Shaping a minibinder for a bacterial dehydratase

The starting design is a 79-residue minibinder that lays a strand and a helix against its target, a putative bacterial pterin-4-alpha-carbinolamine dehydratase. All structures and outcomes here are computed, not measured.

Target sequence: MSKLSESEVAELLTALTDWELDPESGAIVRHLEFPTFADAIQFVNRVAQDADDHDHHPDIDIRYRRLKVALISHDVGGLTKRDSRMARLIDEQVRRSGM

Starting binder: MSEEAFERAERLIEEVRRLGPRNPLEALALLARIIEREPPDEELLEALERVAAEYFGGTLDDEGWVTFKGHRIRIRFFE

Computed backbone of the complex, before any changes:
């Protein structure tokens, strides 16, 4: 899977409006907050299943009921279509949680 | 942080441990079920931070990330 160009990343972000590029890491990031810790962990487990199914895992920083979810393809040191695919799956999980 | 909050956190983590989770995500799900009825106050969250770090400590990297079977998570209870 090849690393996306800067223009491809810009186009990707126009479609992924809830995600932001972190210029320091090159990852795309989404911040989430849930009503409870249990809700946050249920969400993490649903994303973990998608990650296993697609063999592509986000970095998930859990701070009680808040999450920072980061996607990057570490093997190429940048973003690939695997990242955009996972971002869309994560967005679907957000919709399923009623957020 | 009071000794009572620390003892409460230890009991919570020991309960999770006794339930026999197979991985860190399963452990978190169990903990979440145990405390879901009532959000902990900040003192208990601070205590959980310390006690849980020891529970997960064998898989932590220098920045506090836990890795297992391709997953990479960082777990913090206190802000």
């Amino acid at each position: 899977m090849s690393k996306l160009s800067e223009s491809e990343v810009a186009e990707l972000l126009t479609a992924l409006t809830d995600w932001e590029l972190d210029p320091e890491s090159g990852a795309i990031v989404r911040h989430l907050e849930f009503p409870t810790f249990a809700d946050a962990i249920q969400f993490v487990n649903r994303v973990a299943q998608d990650a296993d199914d697609h063999d592509h895992h986000p970095d998930i920083d859990i701070r009680y009921r808040r999450l920072k979810v980061a996607l990057i393809s570490h093997d190429v040191g940048g973003l690939t279509k695997r990242d955009s695919r996972m971002a869309r799956l994560i967005d679907e999980q957000v919709r399923r949680s009623g957020m | 942080m009071s000794e009572e909050a620390f003892e409460r956190a230890e009991r919570l983590i020991e309960e999770v441990r006794r339930l026999g989770p197979r991985n860190p995500l399963e452990a978190l799900a169990l903990l979440a079920r145990i405390i879901e009825r009532e959000p902990p106050d900040e003192e208990l969250l601070e205590a959980l931070e310390r006690v849980a770090a020891e529970y997960f400590g064998g898989t932590l990297d220098d920045e506090g990330w836990v890795t297992f079977k391709g997953h990479r998570i960082r777990i913090r209870f206190f802000e």

In the binder's second strand, R72, R74 and R76 form backbone hydrogen bonds along target I60, I62 and Y64, and salt bridges with target D59 and D61. At one end, binder H71 hydrogen-bonds to target D52; beyond the other, binder E79 pairs with target R66. The binder's second helix covers target F37, A38 and I41, while binder P40 and L45 meet target Y64.

Each variant makes substitutions in the template, meaning the best binder so far.

Does H71->W improve predicted binding, or is it a liability? It's a liability. Histidine rests against target A48 and H57. Tryptophan keeps those contacts and the hydrogen bond to target D52, and also reaches target A51, P58 and I60. Elsewhere, however, binder L31 leaves target F37 and binder E79 loses target R66, so the larger ring may shift the binder's seating.

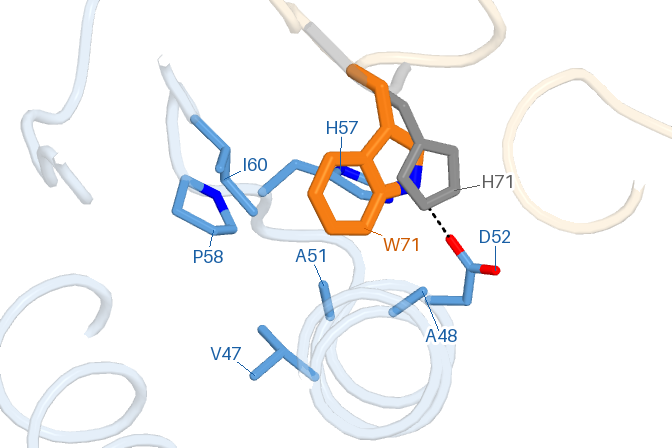
H71->W beside target A48, D52 and H57, with the old side chain gray, the new one orange and target residues blue. Only one of the repeated predictions is pictured each time, with dashes for its possible hydrogen bonds; the text follows the consensus of the predictions, so the two can differ.

Would L31->I, A32->F and R76->Q together help or hurt the modelled interaction? Hurt, badly. In the template, binder L31 and A32 lie against target F37, and binder R76 pairs with target D61. The variant cannot be placed reliably, so its contacts are unknown and no single substitution can be blamed.

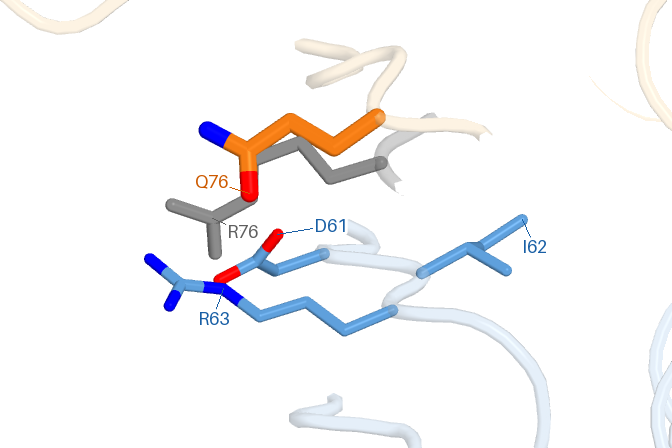
R76->Q with target D61, I62 and R63.

Is R76->Y a good idea or a bad one? A bad idea; predicted binding drops sharply. Tyrosine keeps the backbone bonds to target I62 and Y64 and still touches target R63, but cannot form the salt bridge to target D61. That attraction seems to outweigh any cost of placing arginine near the positive target R63.

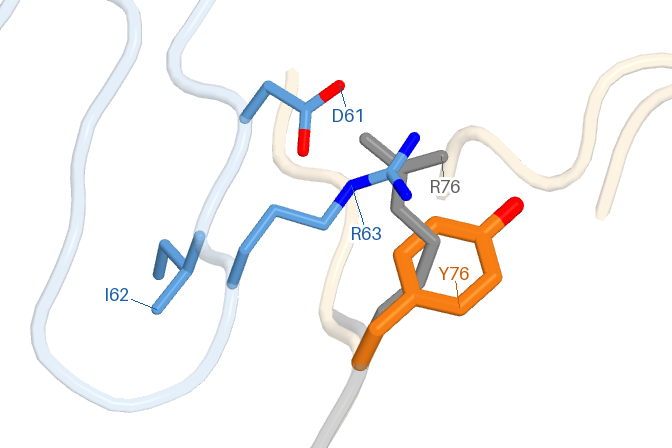
R76->Y with target D61, I62 and R63.

Is predicted binding impaired by P40->R? Yes, it is impaired. The loop proline sits against target Y64, whereas arginine finds no lasting partner. Binder L45 also loses that tyrosine and binder L31 loses target F37, although binder E36 gains target T36. Proline's rigid ring probably both covers the tyrosine and shapes the loop.

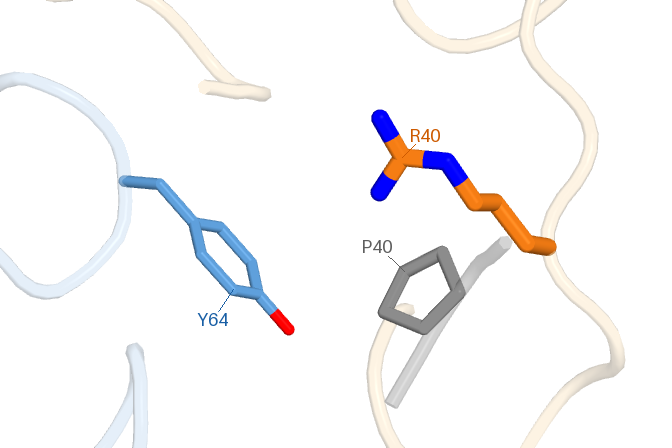
P40->R with target Y64.

True or false: H71->V strengthens predicted binding. False; it gets much weaker. Valine still touches target A48 and H57 and adds target I60, but cannot hydrogen-bond to target D52. Since tryptophan keeps that bond and suffers less, a hydrogen-bond donor appears valuable at this end of the strand.

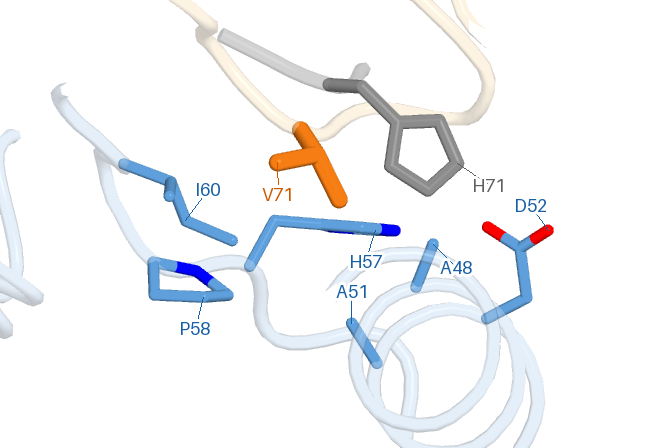
H71->V among target A48, D52, H57 and I60.

Do L25->Q, E36->A and L45->Y improve computed binding, or are they a liability? They are a serious liability. On the second helix, binder L25 only grazes target V44, N45 and A48, and binder E36 grazes target A38. On the third, binder L45 meets target Y64. No trustworthy arrangement emerges for the variant, leaving the cause unresolved.

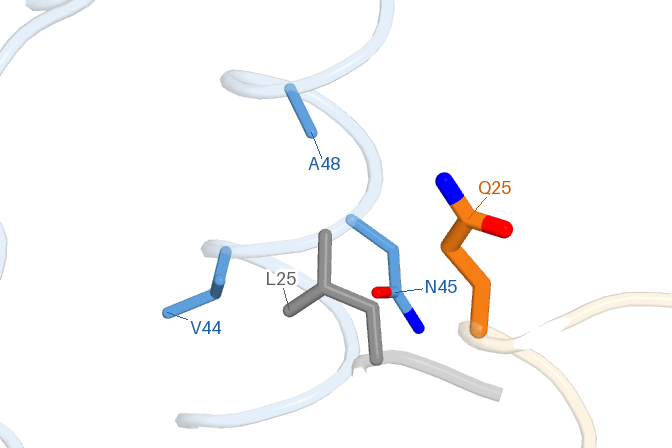
L25->Q with target V44, N45 and A48.

Would H71->F, R74->Y and I75->M help or hurt the predicted interaction? Hurt, considerably. Along the strand, phenylalanine touches more of the target, tyrosine keeps the backbone pairing, and methionine meets target I62 more fully than isoleucine. But position 71 loses its hydrogen bond to target D52, and positions 74 and 76 lose their salt bridges to target D61. The added nonpolar contact apparently cannot compensate, even with binder K69 now pairing with target D52, though the individual effects cannot be separated.

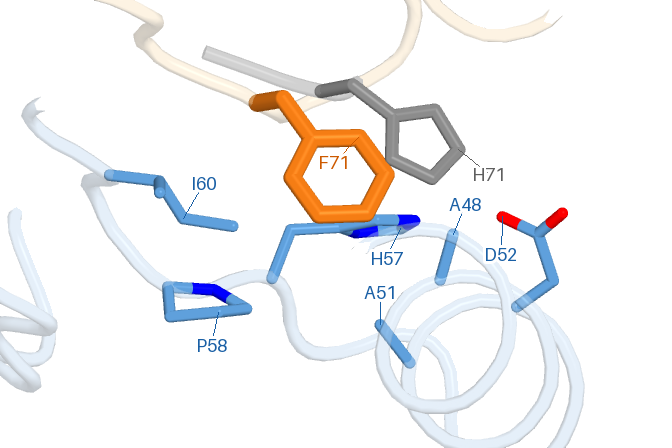
H71->F among target A48, A51, D52, H57, P58 and I60.

How about E36->D, I73->L and E79->D: good idea or bad? A good idea; predicted affinity rises. Binder D36 settles against target A38 and binder L73 against target I60, where their predecessors only brushed, and binder D79 keeps the salt bridge to target R66. Binder R74 and R76 lose their bridges to target D61. A closer fit may outweigh that loss, but no substitution can be credited alone. This variant becomes the template.

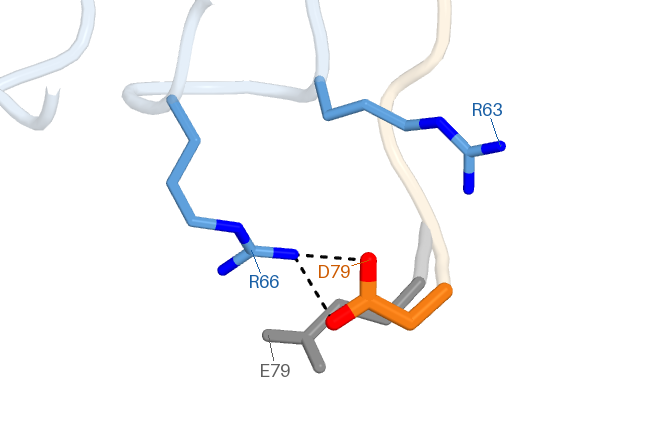
E79->D with target R63 and R66.

Is modelled binding impaired by L73->A? Yes, severely. Leucine leans on target I60, while alanine scarcely reaches target I60 or I62. Binder D36 gains hydrogen bonds to the target backbone, but binder L31, P40 and R74 lose contacts. The strand probably needs more nonpolar bulk here to sit properly.

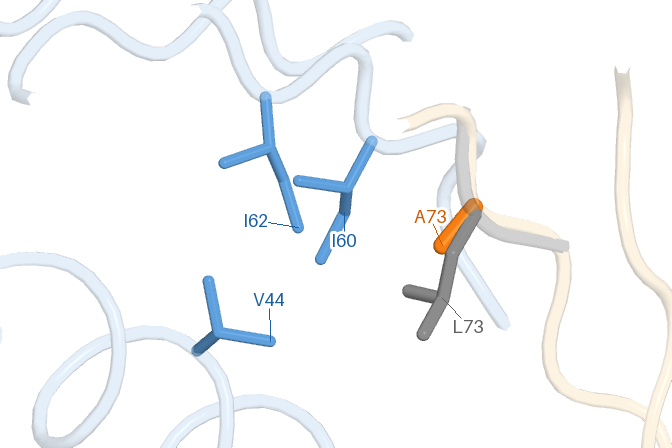
L73->A with target V44, I60 and I62.

True or false: R74->F is predicted to strengthen binding. False; it weakens greatly. Like arginine, phenylalanine bonds through its backbone to target I60 and I62 and touches target D61, and this template has no salt bridge here to lose. Binder W65, however, parts from target I60 and D61. An aromatic ring may disturb that tryptophan and suit the acidic neighbor poorly.

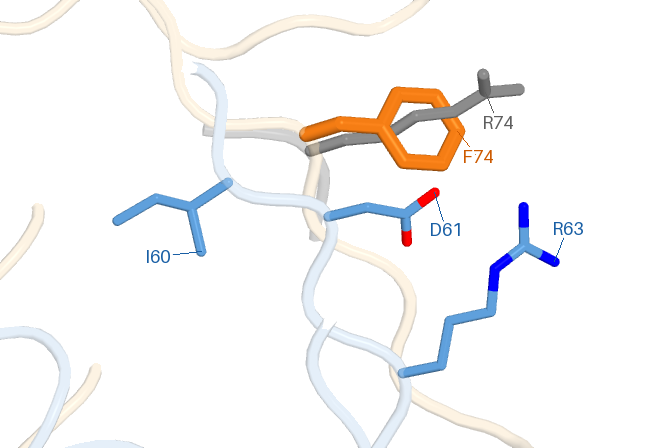
R74->F with target I60, D61 and R63.

Does R72->E improve expected binding, or is it a liability? It's a major liability. Arginine forms a salt bridge with target D59 and a backbone bond with target I60. With glutamate, the binder has no dependable placement, plausibly because a negative charge would now face another.

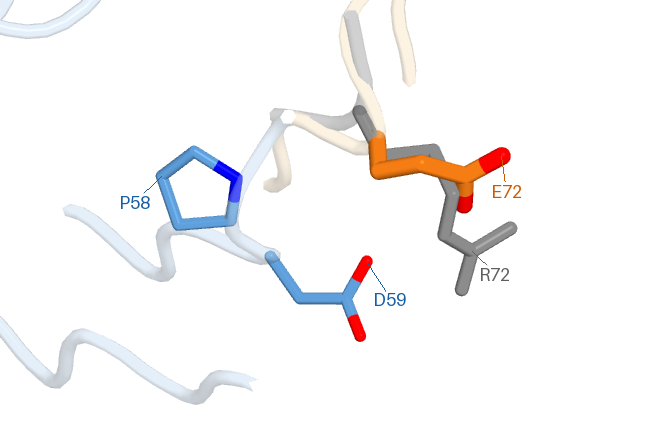
R72->E with target P58 and D59.

Would L28->D, A29->L and D36->W help or hurt the computed interaction? Hurt, by a wide margin. In the template's second helix, L28 rests on target I41, A29 skims target I41 and N45, and D36 meets target A38. The variant's position is too uncertain to read contacts from. Burying a charge against isoleucine could be costly, but so could crowding by the larger side chains.

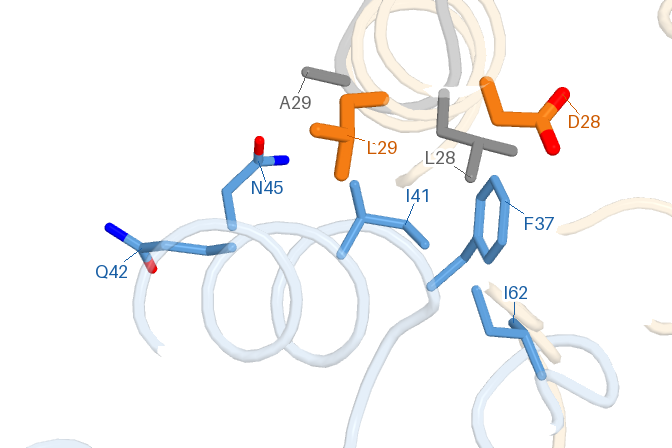
A29->L and L28->D, with the variant laid onto the earlier design's pose, near target F37, I41 and N45.

Are S2->A, E49->A and L73->M a good idea or a bad one? A bad idea; predicted binding falls steeply. Binder positions 2 and 49 make no stable target contact before or after. Methionine trades leucine's contact with target I60 for target I62, and binder R74 and R76 regain their bridges to target D61. The trade may be harmful, though effects within the binder cannot be excluded.

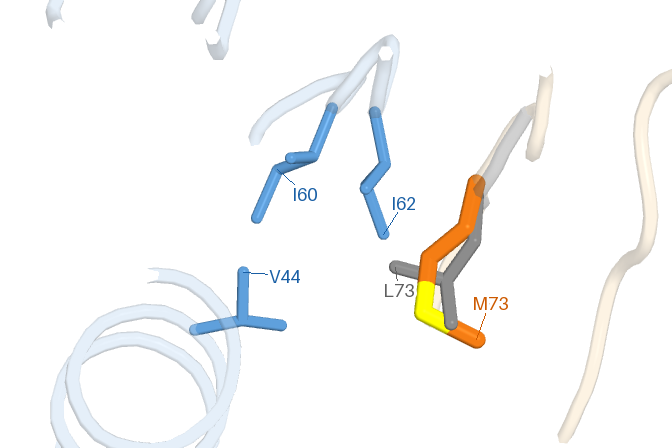
L73->M with target V44, I60 and I62.

Is predicted binding impaired by L45->W? Yes, heavily. Leucine on the third helix touches target Y64, but tryptophan holds no consistent contact. Binder P40 also leaves that tyrosine, and binder L31 and D36 lose target F37 and A38, although binder R74 regains its salt bridge. The ring is probably too large for this spot.

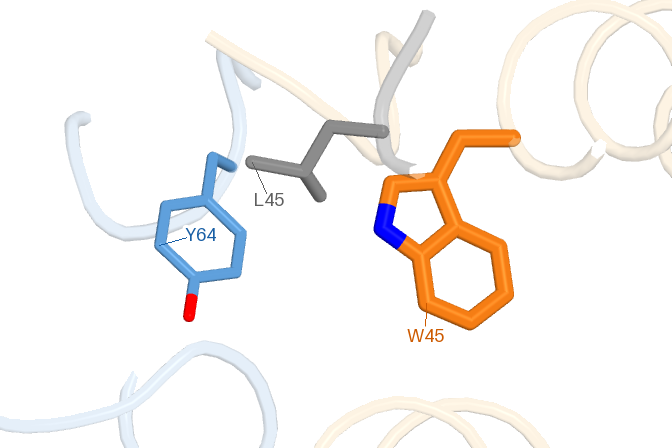
L45->W with target Y64.

True or false: L44->E strengthens modelled binding. True, it improves. Neither leucine nor glutamate at this third-helix position keeps contact with the target, but binder R76 recovers its salt bridge to target D61. The benefit seems indirect, and the contacts do not show how it arises. The template now carries L44->E as well.

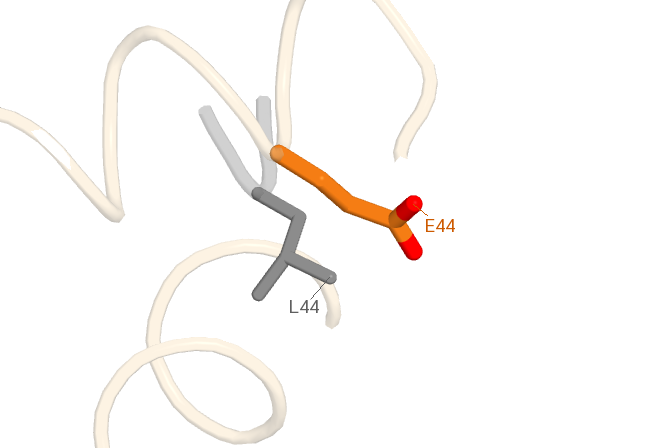
L44->E, with no target residue close enough to draw.

Does R72->G improve predicted binding, or is it a liability? It's a large liability. Both the salt bridge to target D59 and the backbone bond to target I60 disappear, and neighboring binder H71 loses target A48. Glycine can make backbone bonds in principle, so its flexibility may be loosening this end of the strand.

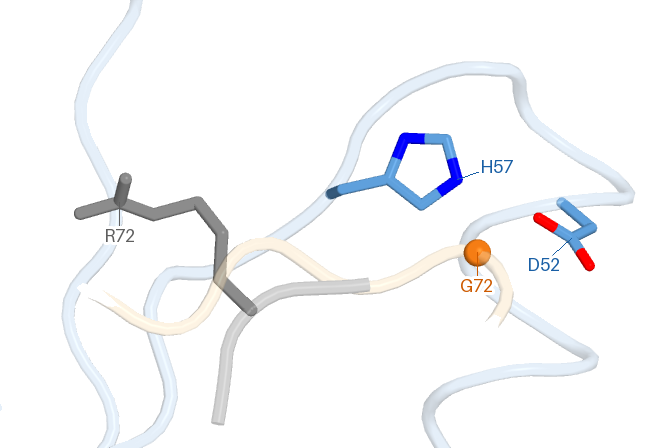
R72->G, with the old binder laid onto the new pose, near target D52 and H57.

Would I34->R help or hurt the predicted interaction? Hurt, greatly. Neither side chain at this second-helix position engages the target steadily. Yet binder L31 loses target F37 and binder P40 and L45 lose target Y64, while binder L25 and D36 find new contacts. Isoleucine may support the binder's own fold, which a charged residue could distort.

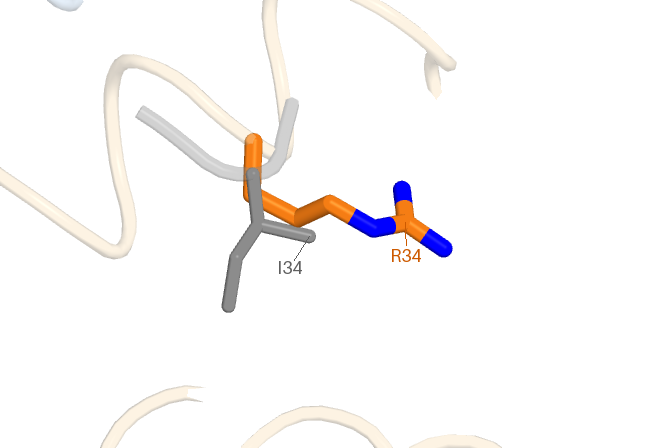
I34->R, with no target residue close enough to draw.

The best design overall carries E36->D, L44->E, I73->L and E79->D. It is predicted to bind far better than the start, with a confidently modelled interface.

Final binder: MSEEAFERAERLIEEVRRLGPRNPLEALALLARIIDREPPDEEELEALERVAAEYFGGTLDDEGWVTFKGHRLRIRFFD

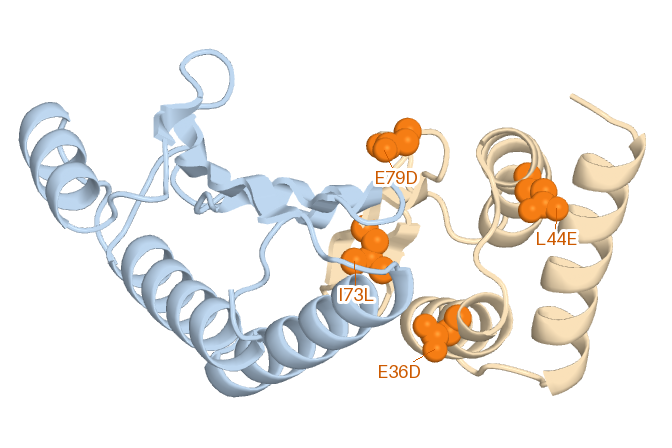
The whole final complex, with the target pale blue, the binder pale orange and side chains that differ from the start as orange spheres.

The predictions favor a binder strand paired along target I60, I62 and Y64. On it, they prefer histidine at 71 for target D52, arginine at 72 for target D59, leucine at 73 for target I60, and arginines at 74 and 76 near target D61, although salt bridges to that residue do not by themselves track the outcome. Binder W65 lies over the same target strand, and an acidic residue at binder 79 answers target R66.

They also favor nonpolar cover of target F37, A38 and I41, supplied by binder L28, L31, A32, I35 and F77, with binder D36 alongside and binder P40 and L45 against target Y64. Away from the interface, glutamate is preferred to leucine at binder 44, and isoleucine to arginine at 34. The predictions argue against replacing the strand's arginines, giving up the hydrogen bond at binder 71, shrinking binder 73, or putting bulky rings at binder 45 or 71, even when a ring touches more of the target.